Researcher: The target is a DUF3006 domain-containing protein from Anaerobacillus: MLDIMKAVIDRFVDGELAVLLVGEEEKEYNVPIKDLPQGAKEGSIVNVTITDGTIVALQLLLEETNAQQNRMNEKLNQLKSRKRSNFKRN

The starting nanobody is: QVQLVESGGGLVQAGGSLRLSCAASGFTFSKYITAWYRQAPGKQRELVAAIDDRGDTGYADFVKGRFTISRGNAKNTVYLQMNSLSVEDTAVYYCATSSKRYLTDANAYWGQGTQVTVSS

Computed backbone of the complex, before any changes:
């Protein structure tokens, strides 16, 4: 049985490997960076297909990846707005 | 040259069934993972079902119990049997395979797609 699960690209190692954290247990899998879907980067959410403990397909989940990045960008903008407001008072 | 041709799409009422076919030339399906994807307007293509070189199958969560992927005896045709269809299944369906061990958008061979339209 092939398993289809979500993973996050946790980090790139030595410019050659991506470490993926797969599923709720965040099991680590290594995938060559050259084999990642186009547009994938650290923090990207991907669908992985696994057979016998081996990844055989990957798909970037654009909607989920963009939602995660939007949450991060909103937090950064909130921090930048507070700094700009304090600066203007001086 | 690798060519994939999907067929079997069409208009069907909700609750109905369709059987999609993917015919390959230039290679056989028995060596690599093959998958069905679908794309609704304004959405990313999404994985529906996959079959590997040993004939093991897997399905996206939204599909479980309704669709079945299989491979023909000659190993140049892959099928998607679609039962209990609903309007959310309306999309262009594509089959895809890769010459590499990893199937991704970047390395996949894609067919032209076959339209499935489910009416209520």
């Amino acid at each position: 049985m092939l398993d289809i699960m979500k993973a996050v690209i946790d980090r790139f190692v030595d410019g050659e490997l991506a470490v993926l954290l797969v599923g709720e247990e965040e099991k680590e899998y290594n995938v060559p960076i050259k084999d990642l879907p186009q547009g994938a980067k650290e923090g990207s959410i991907v669908n992985v297909t696994i057979t016998d403990g081996t990844i055989v397909a990957l798909q970037l989940l654009l909607e989920e990846t963009n939602a995660q990045q939007n949450r991060m960008n909103e937090k950064l903008n909130q921090l930048k707005s507070r700094k700009r407001s304090n600066f203007k008072r001086n | 040259q690798v060519q994939l041709v999907e067929s079997g799409g069409g208009l069907v009422q909700a609750g109905g069934s369709l059987r999609l076919s993917c015919a390959a030339s230039g290679f056989t399906f028995s060596k690599y993972i093959t998958a069905w994807y679908r794309q609704a307007p304004g959405k990313q293509r999404e994985l529906v079902a996959a079959i590997d070189d040993r004939g093991d199958t897997g399905y996206a969560d939204f599909v479980k119990g309704r669709f079945t992927i299989s491979r023909g005896n000659a190993k140049n045709t892959v099928y998607l049997q679609m039962n209990s269809l609903s309007v959310e299944d309306t999309a262009v369906y594509y089959c895809a395979t890769s010459s590499k061990r990893y199937l991704t958008d970047a390395n996949a061979y894609w067919g032209q797609g076959t339209q499935v339209t489910v009416s209520s």

Modeller: All structures and binding outcomes here are computed, and none has been checked by experiment.

Researcher: Numbering each chain sequentially, what happens on mutating the binder's tyrosine 102 to aspartate, in CDR3?

Modeller: The mutation is predicted to impair binding. Tyr102 rests against the target's Val31, Pro32, Asp35 and Leu58, whereas the mutant cannot be placed reliably. A short, negative side chain probably suits neither the hydrophobic residues nor the nearby acid.

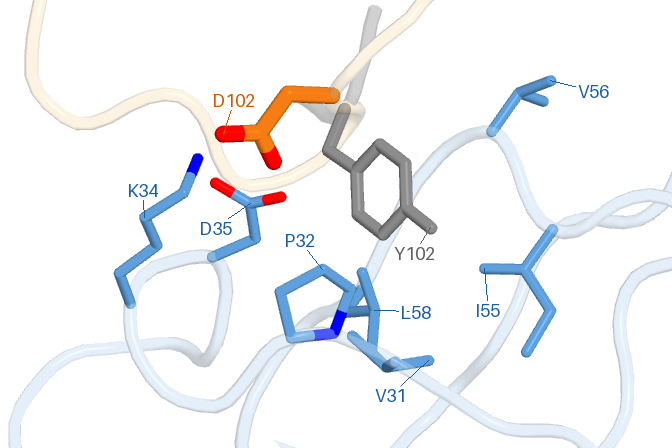
Tyrosine 102 (gray) to aspartate (orange), overlaid on the parent's pose, with target residues including Val31, Pro32, Asp35 and Leu58 in blue. In every panel, a dashed line is a polar contact in that particular model; the text follows the consensus of the predictions, so the two can differ.

Researcher: What about its neighbour, leucine 103 to aspartate?

Modeller: That mutant is predicted to bind more weakly. Leu103 forms backbone-to-backbone hydrogen bonds with the target's Val56 and Leu58 and lies against Ala57. With aspartate, no dependable pose emerges, perhaps because pairing these backbones would partly bury a charge.

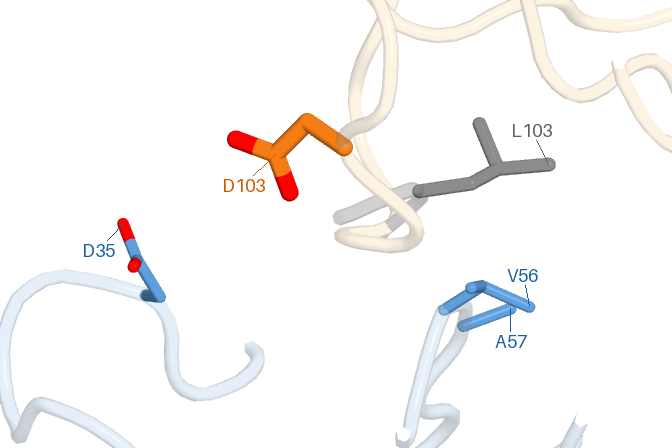
Leucine 103 to aspartate, overlaid on the parent's pose, near target Asp35, Val56 and Ala57.

Researcher: And isoleucine 33 to tryptophan, in CDR1?

Modeller: Weaker binding is predicted. Ile33 touches the target's Val56, and the mutant's position on the target is uncertain. Tryptophan is also hydrophobic, but its double ring may be too large for this space.

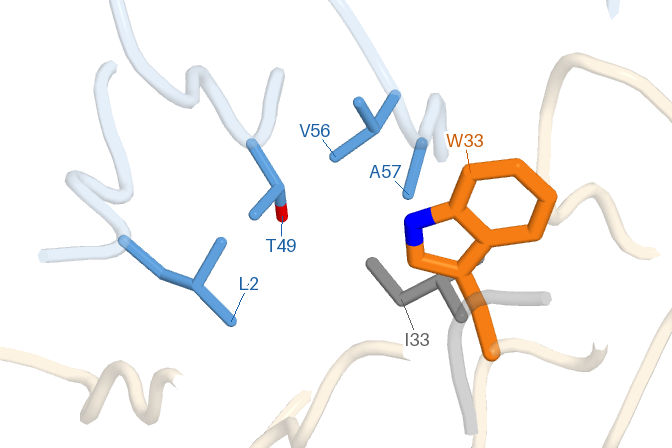
Isoleucine 33 to tryptophan, with target Leu2, Thr49, Val56 and Ala57.

Researcher: How does tyrosine 102 to lysine fare?

Modeller: Predicted binding stays about the same, so the parent is kept. In place of tyrosine's contacts, Lys102 forms a salt bridge with target Asp35 and leans on Val56. The binder's Asp56 gains packing and a backbone hydrogen bond at target Met1, and its Thr104 shifts from target Leu58 to Asp35. However, binder Leu103 loses its contact with Ala57 and its backbone bond to Leu58. The gains and losses plausibly cancel.

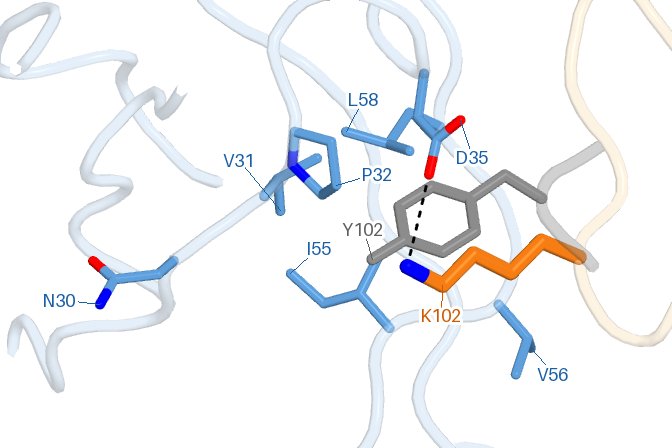
Tyrosine 102 to lysine, with target residues including Asp35, Val56 and Leu58.

Researcher: In CDR2, what does arginine 54 to asparagine do?

Modeller: It makes little difference to predicted binding and is not carried forward. Arg54 has a hydrogen bond to the target's Thr51 and a salt bridge to the target's Asp52, while Asn54 makes no lasting contact. Those polar links seem to add little, possibly because water competes for them.

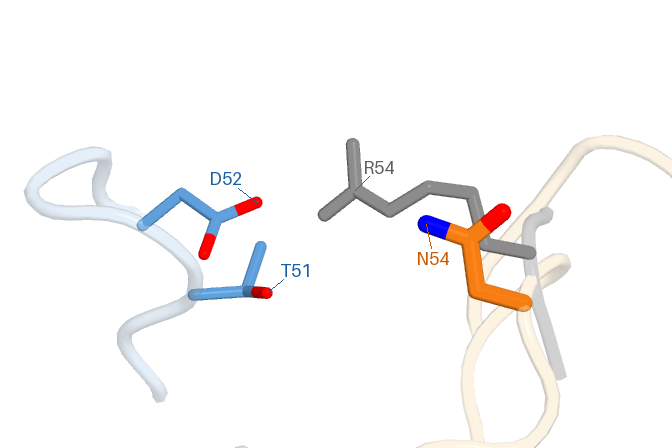
Arginine 54 to asparagine, beside target Thr51 and Asp52.

Researcher: Back in CDR3, what about threonine 104 to glycine?

Modeller: This is predicted to impair binding. Thr104 sits against the target's Pro37 and Leu58, and the mutant has no well-defined bound position. Glycine removes the side chain and may also loosen the loop.

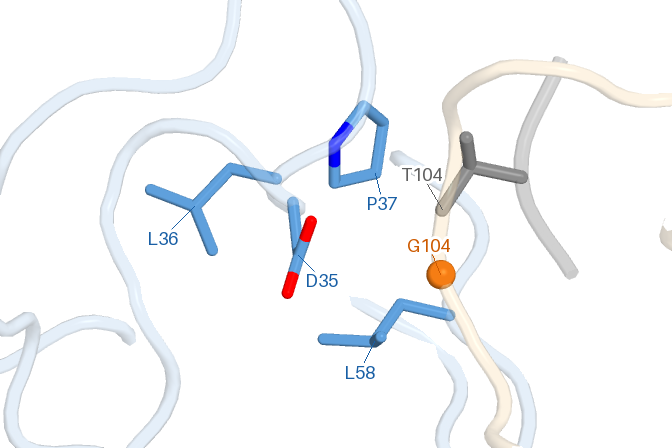
Threonine 104 to glycine, overlaid on the parent's pose, near target Pro37 and Leu58.

Researcher: And threonine 104 to tyrosine?

Modeller: The mutant is predicted to bind more weakly. Its placement is too uncertain to show what replaces threonine's contacts with target Pro37 and Leu58. Together with glycine, it suggests that this position needs a side chain, but one of modest size.

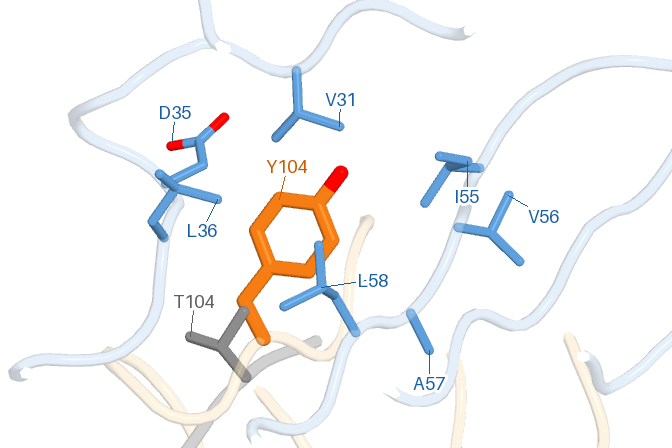
Threonine 104 to tyrosine, with target residues including Asp35, Leu36 and Leu58.

Researcher: What comes of tyrosine 102 to isoleucine?

Modeller: It is predicted to bind far more tightly and becomes the parent. Where tyrosine reaches toward target Val31, Pro32 and Asp35 as well as Leu58, Ile102 nestles along Ile55, Val56, Ala57 and Leu58. Binder Asp56 also picks up target Met1, while binder Thr104 lets go of Leu58. A compact, branched hydrocarbon probably fits this hydrophobic strand better than a ring or a charged group.

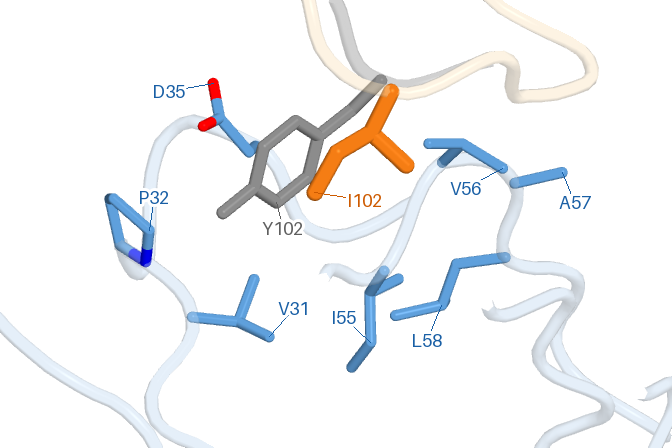
Tyrosine 102 to isoleucine, with target Val31, Pro32, Asp35 and Ile55 through Leu58.

Researcher: On that parent, what does isoleucine 33 to leucine do?

Modeller: The mutation is predicted to improve binding, and it joins Ile102 in the parent. Both side chains touch target Val56, so the contacts do not explain the gain. Leucine branches farther from the backbone and may fit more comfortably, without tryptophan's bulk.

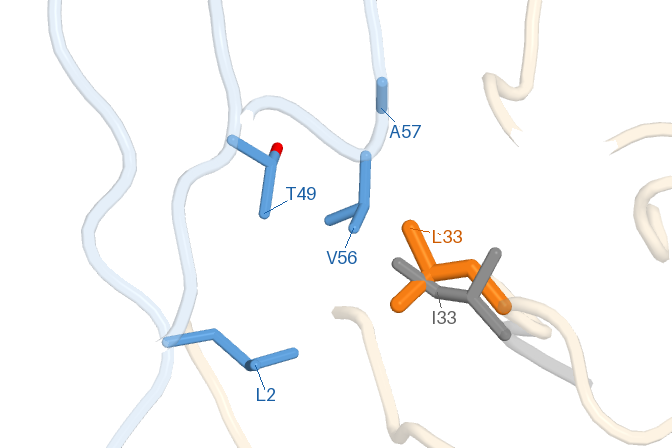
Isoleucine 33 to leucine, with target Leu2, Thr49, Val56 and Ala57.

Researcher: How about leucine 103 to glycine?

Modeller: Much weaker binding is predicted. Leucine pairs with the backbone of target Val56 and Leu58 and covers Ala57, but the mutant yields no trustworthy pose. Glycine could in principle make the same hydrogen bonds, so leucine likely supplies packing and holds the backbone in shape for pairing.

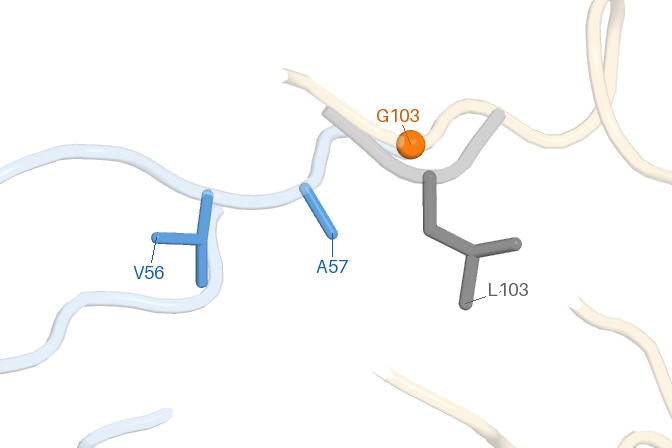
Leucine 103 to glycine, beside target Val56 and Ala57.

Researcher: What happens with the binder's aspartate 52 to leucine, in CDR2?

Modeller: That is predicted to impair binding. The aspartate touches target Leu2, and leucine adds Thr51. However, binder Asp56 loses its own contact with Leu2 and comes close to the target's Asp52. Repulsion between those acids may outweigh the added packing.

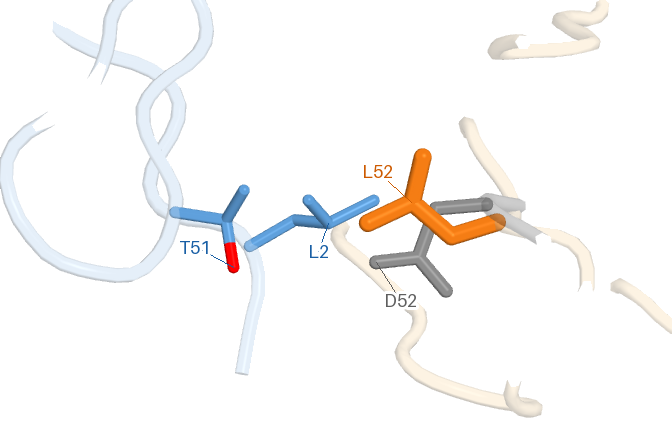
Binder aspartate 52 to leucine, with target Leu2 and Thr51.

Researcher: And the same aspartate 52 to phenylalanine?

Modeller: This mutant is also predicted to bind more weakly. The ring keeps target Leu2 and reaches Thr51 and Val56. Binder Asp56 takes over from Arg54 in hydrogen bonding to Thr51, and again approaches the target's Asp52. A larger hydrophobic residue here seems to rearrange the loop's contacts unfavorably.

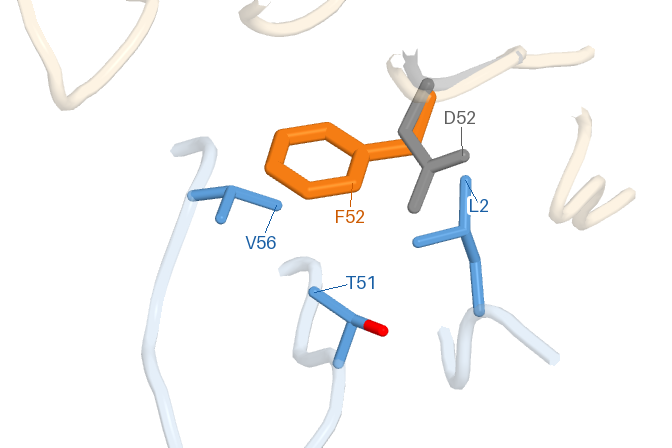
Binder aspartate 52 to phenylalanine, with target Leu2, Thr51 and Val56.

Researcher: What about aspartate 52 to asparagine?

Modeller: Binding is predicted to be essentially unchanged, and aspartate stays. Asparagine only grazes target Leu2 and Thr51, where aspartate rests on Leu2, and binder Arg54 loses its hydrogen bond to Thr51. Being small and polar appears to matter more here than being charged.

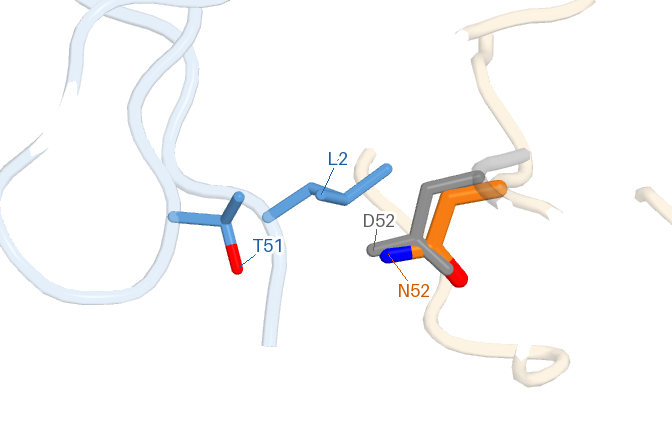
Binder aspartate 52 to asparagine, with target Leu2 and Thr51.

Researcher: How does alanine 106 to aspartate, in CDR3, turn out?

Modeller: It is predicted to improve binding, making this mutant the parent. Alanine has no persistent contact, whereas Asp106 meets Pro37 in a target loop and hydrogen bonds to the backbone of Gln38. Nearby, binder Thr104 regains contact with Pro37 and binder Asp105 gains a hydrogen bond to Gln59, although Ile102 loses a contact with target Asp35. A carboxylate is a good partner for a backbone amide, and may anchor this stretch of CDR3.

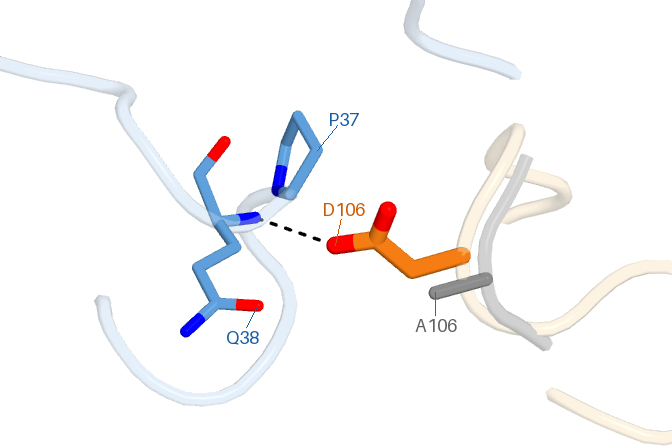
Alanine 106 to aspartate, beside target Pro37 and Gln38.

Researcher: What does leucine 103 to isoleucine do?

Modeller: The mutant is predicted to bind more weakly. It keeps the backbone bonds to target Val56 and Leu58 and the packing against Ala57, so the contacts offer no explanation. Branching next to the backbone may make the fit less favorable.

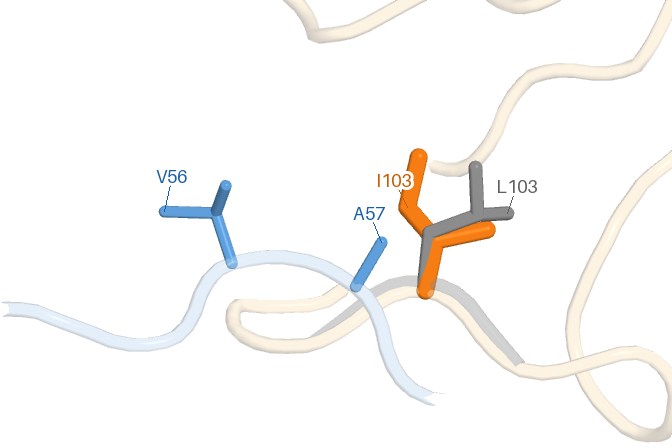
Leucine 103 to isoleucine, beside target Val56 and Ala57.

Researcher: And the binder's aspartate 56 to leucine, in CDR2?

Modeller: Predicted binding is much the same, so the parent stands. Either side chain lies against target Leu2, which suggests that this contact needs neither the charge nor extra hydrophobicity.

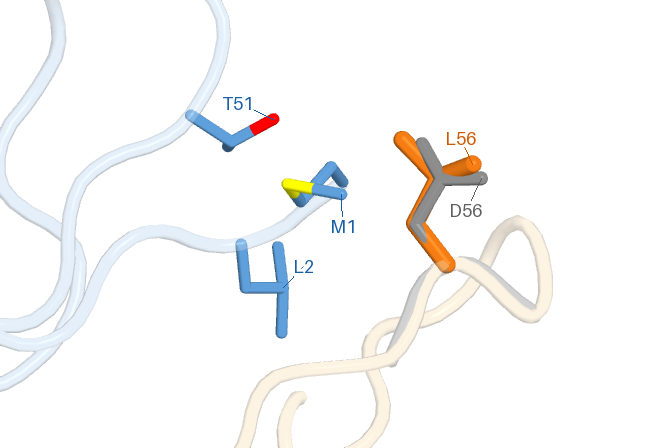
Binder aspartate 56 to leucine, with target Met1, Leu2 and Thr51.

Researcher: Which design ranks best overall?

Modeller: The one combining isoleucine 33 to leucine, tyrosine 102 to isoleucine and alanine 106 to aspartate, which is predicted to bind far more tightly than the starting nanobody. Its sequence is: QVQLVESGGGLVQAGGSLRLSCAASGFTFSKYLTAWYRQAPGKQRELVAAIDDRGDTGYADFVKGRFTISRGNAKNTVYLQMNSLSVEDTAVYYCATSSKRILTDDNAYWGQGTQVTVSS

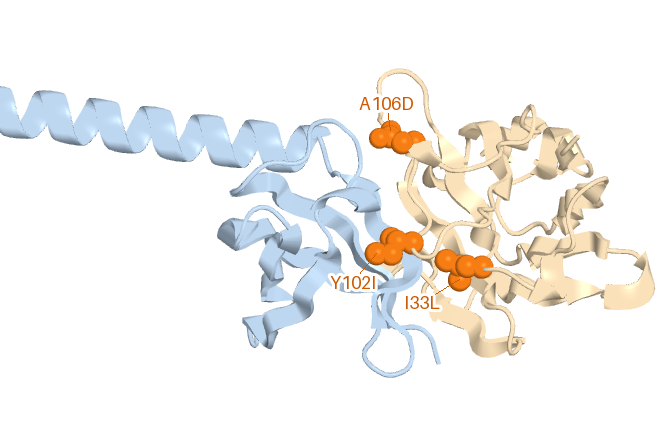
The final complex, with the target pale blue, the binder pale orange and the side chains that differ from the start as orange spheres.

Researcher: What does this target want from a binder?

Modeller: The predictions favor a close hydrophobic fit along the target strand from Ile55 to Leu58. In the confidently modelled final interface, binder Ile102 lies along that strand, Leu103 pairs with its backbone and Leu33 covers Val56. Shape matters even between isomers, with isoleucine preferred at 102 among the residues tried, but leucine over isoleucine at 33 and 103. Beside this core, they favor a modest threonine at 104 and an aspartate at 106, facing the target loop at Pro37 and Gln38.

Other binder contacts, untested by mutation, surround these. Thr57 pairs with the backbone of target Leu2, Arg101 forms a salt bridge with Asp35, and Asp105 bonds to Gln59. From the framework, Gln44 meets target Leu60 and Leu62, Arg45 meets Gln59, and Leu47 meets Ile4.

In CDR2, the predictions favor a small polar residue at 52 and tolerate asparagine at 54 or leucine at 56. They argue against aspartate at 102 or 103, glycine at 103 or 104, large rings at 33 or 104, and bulky hydrophobic side chains at 52.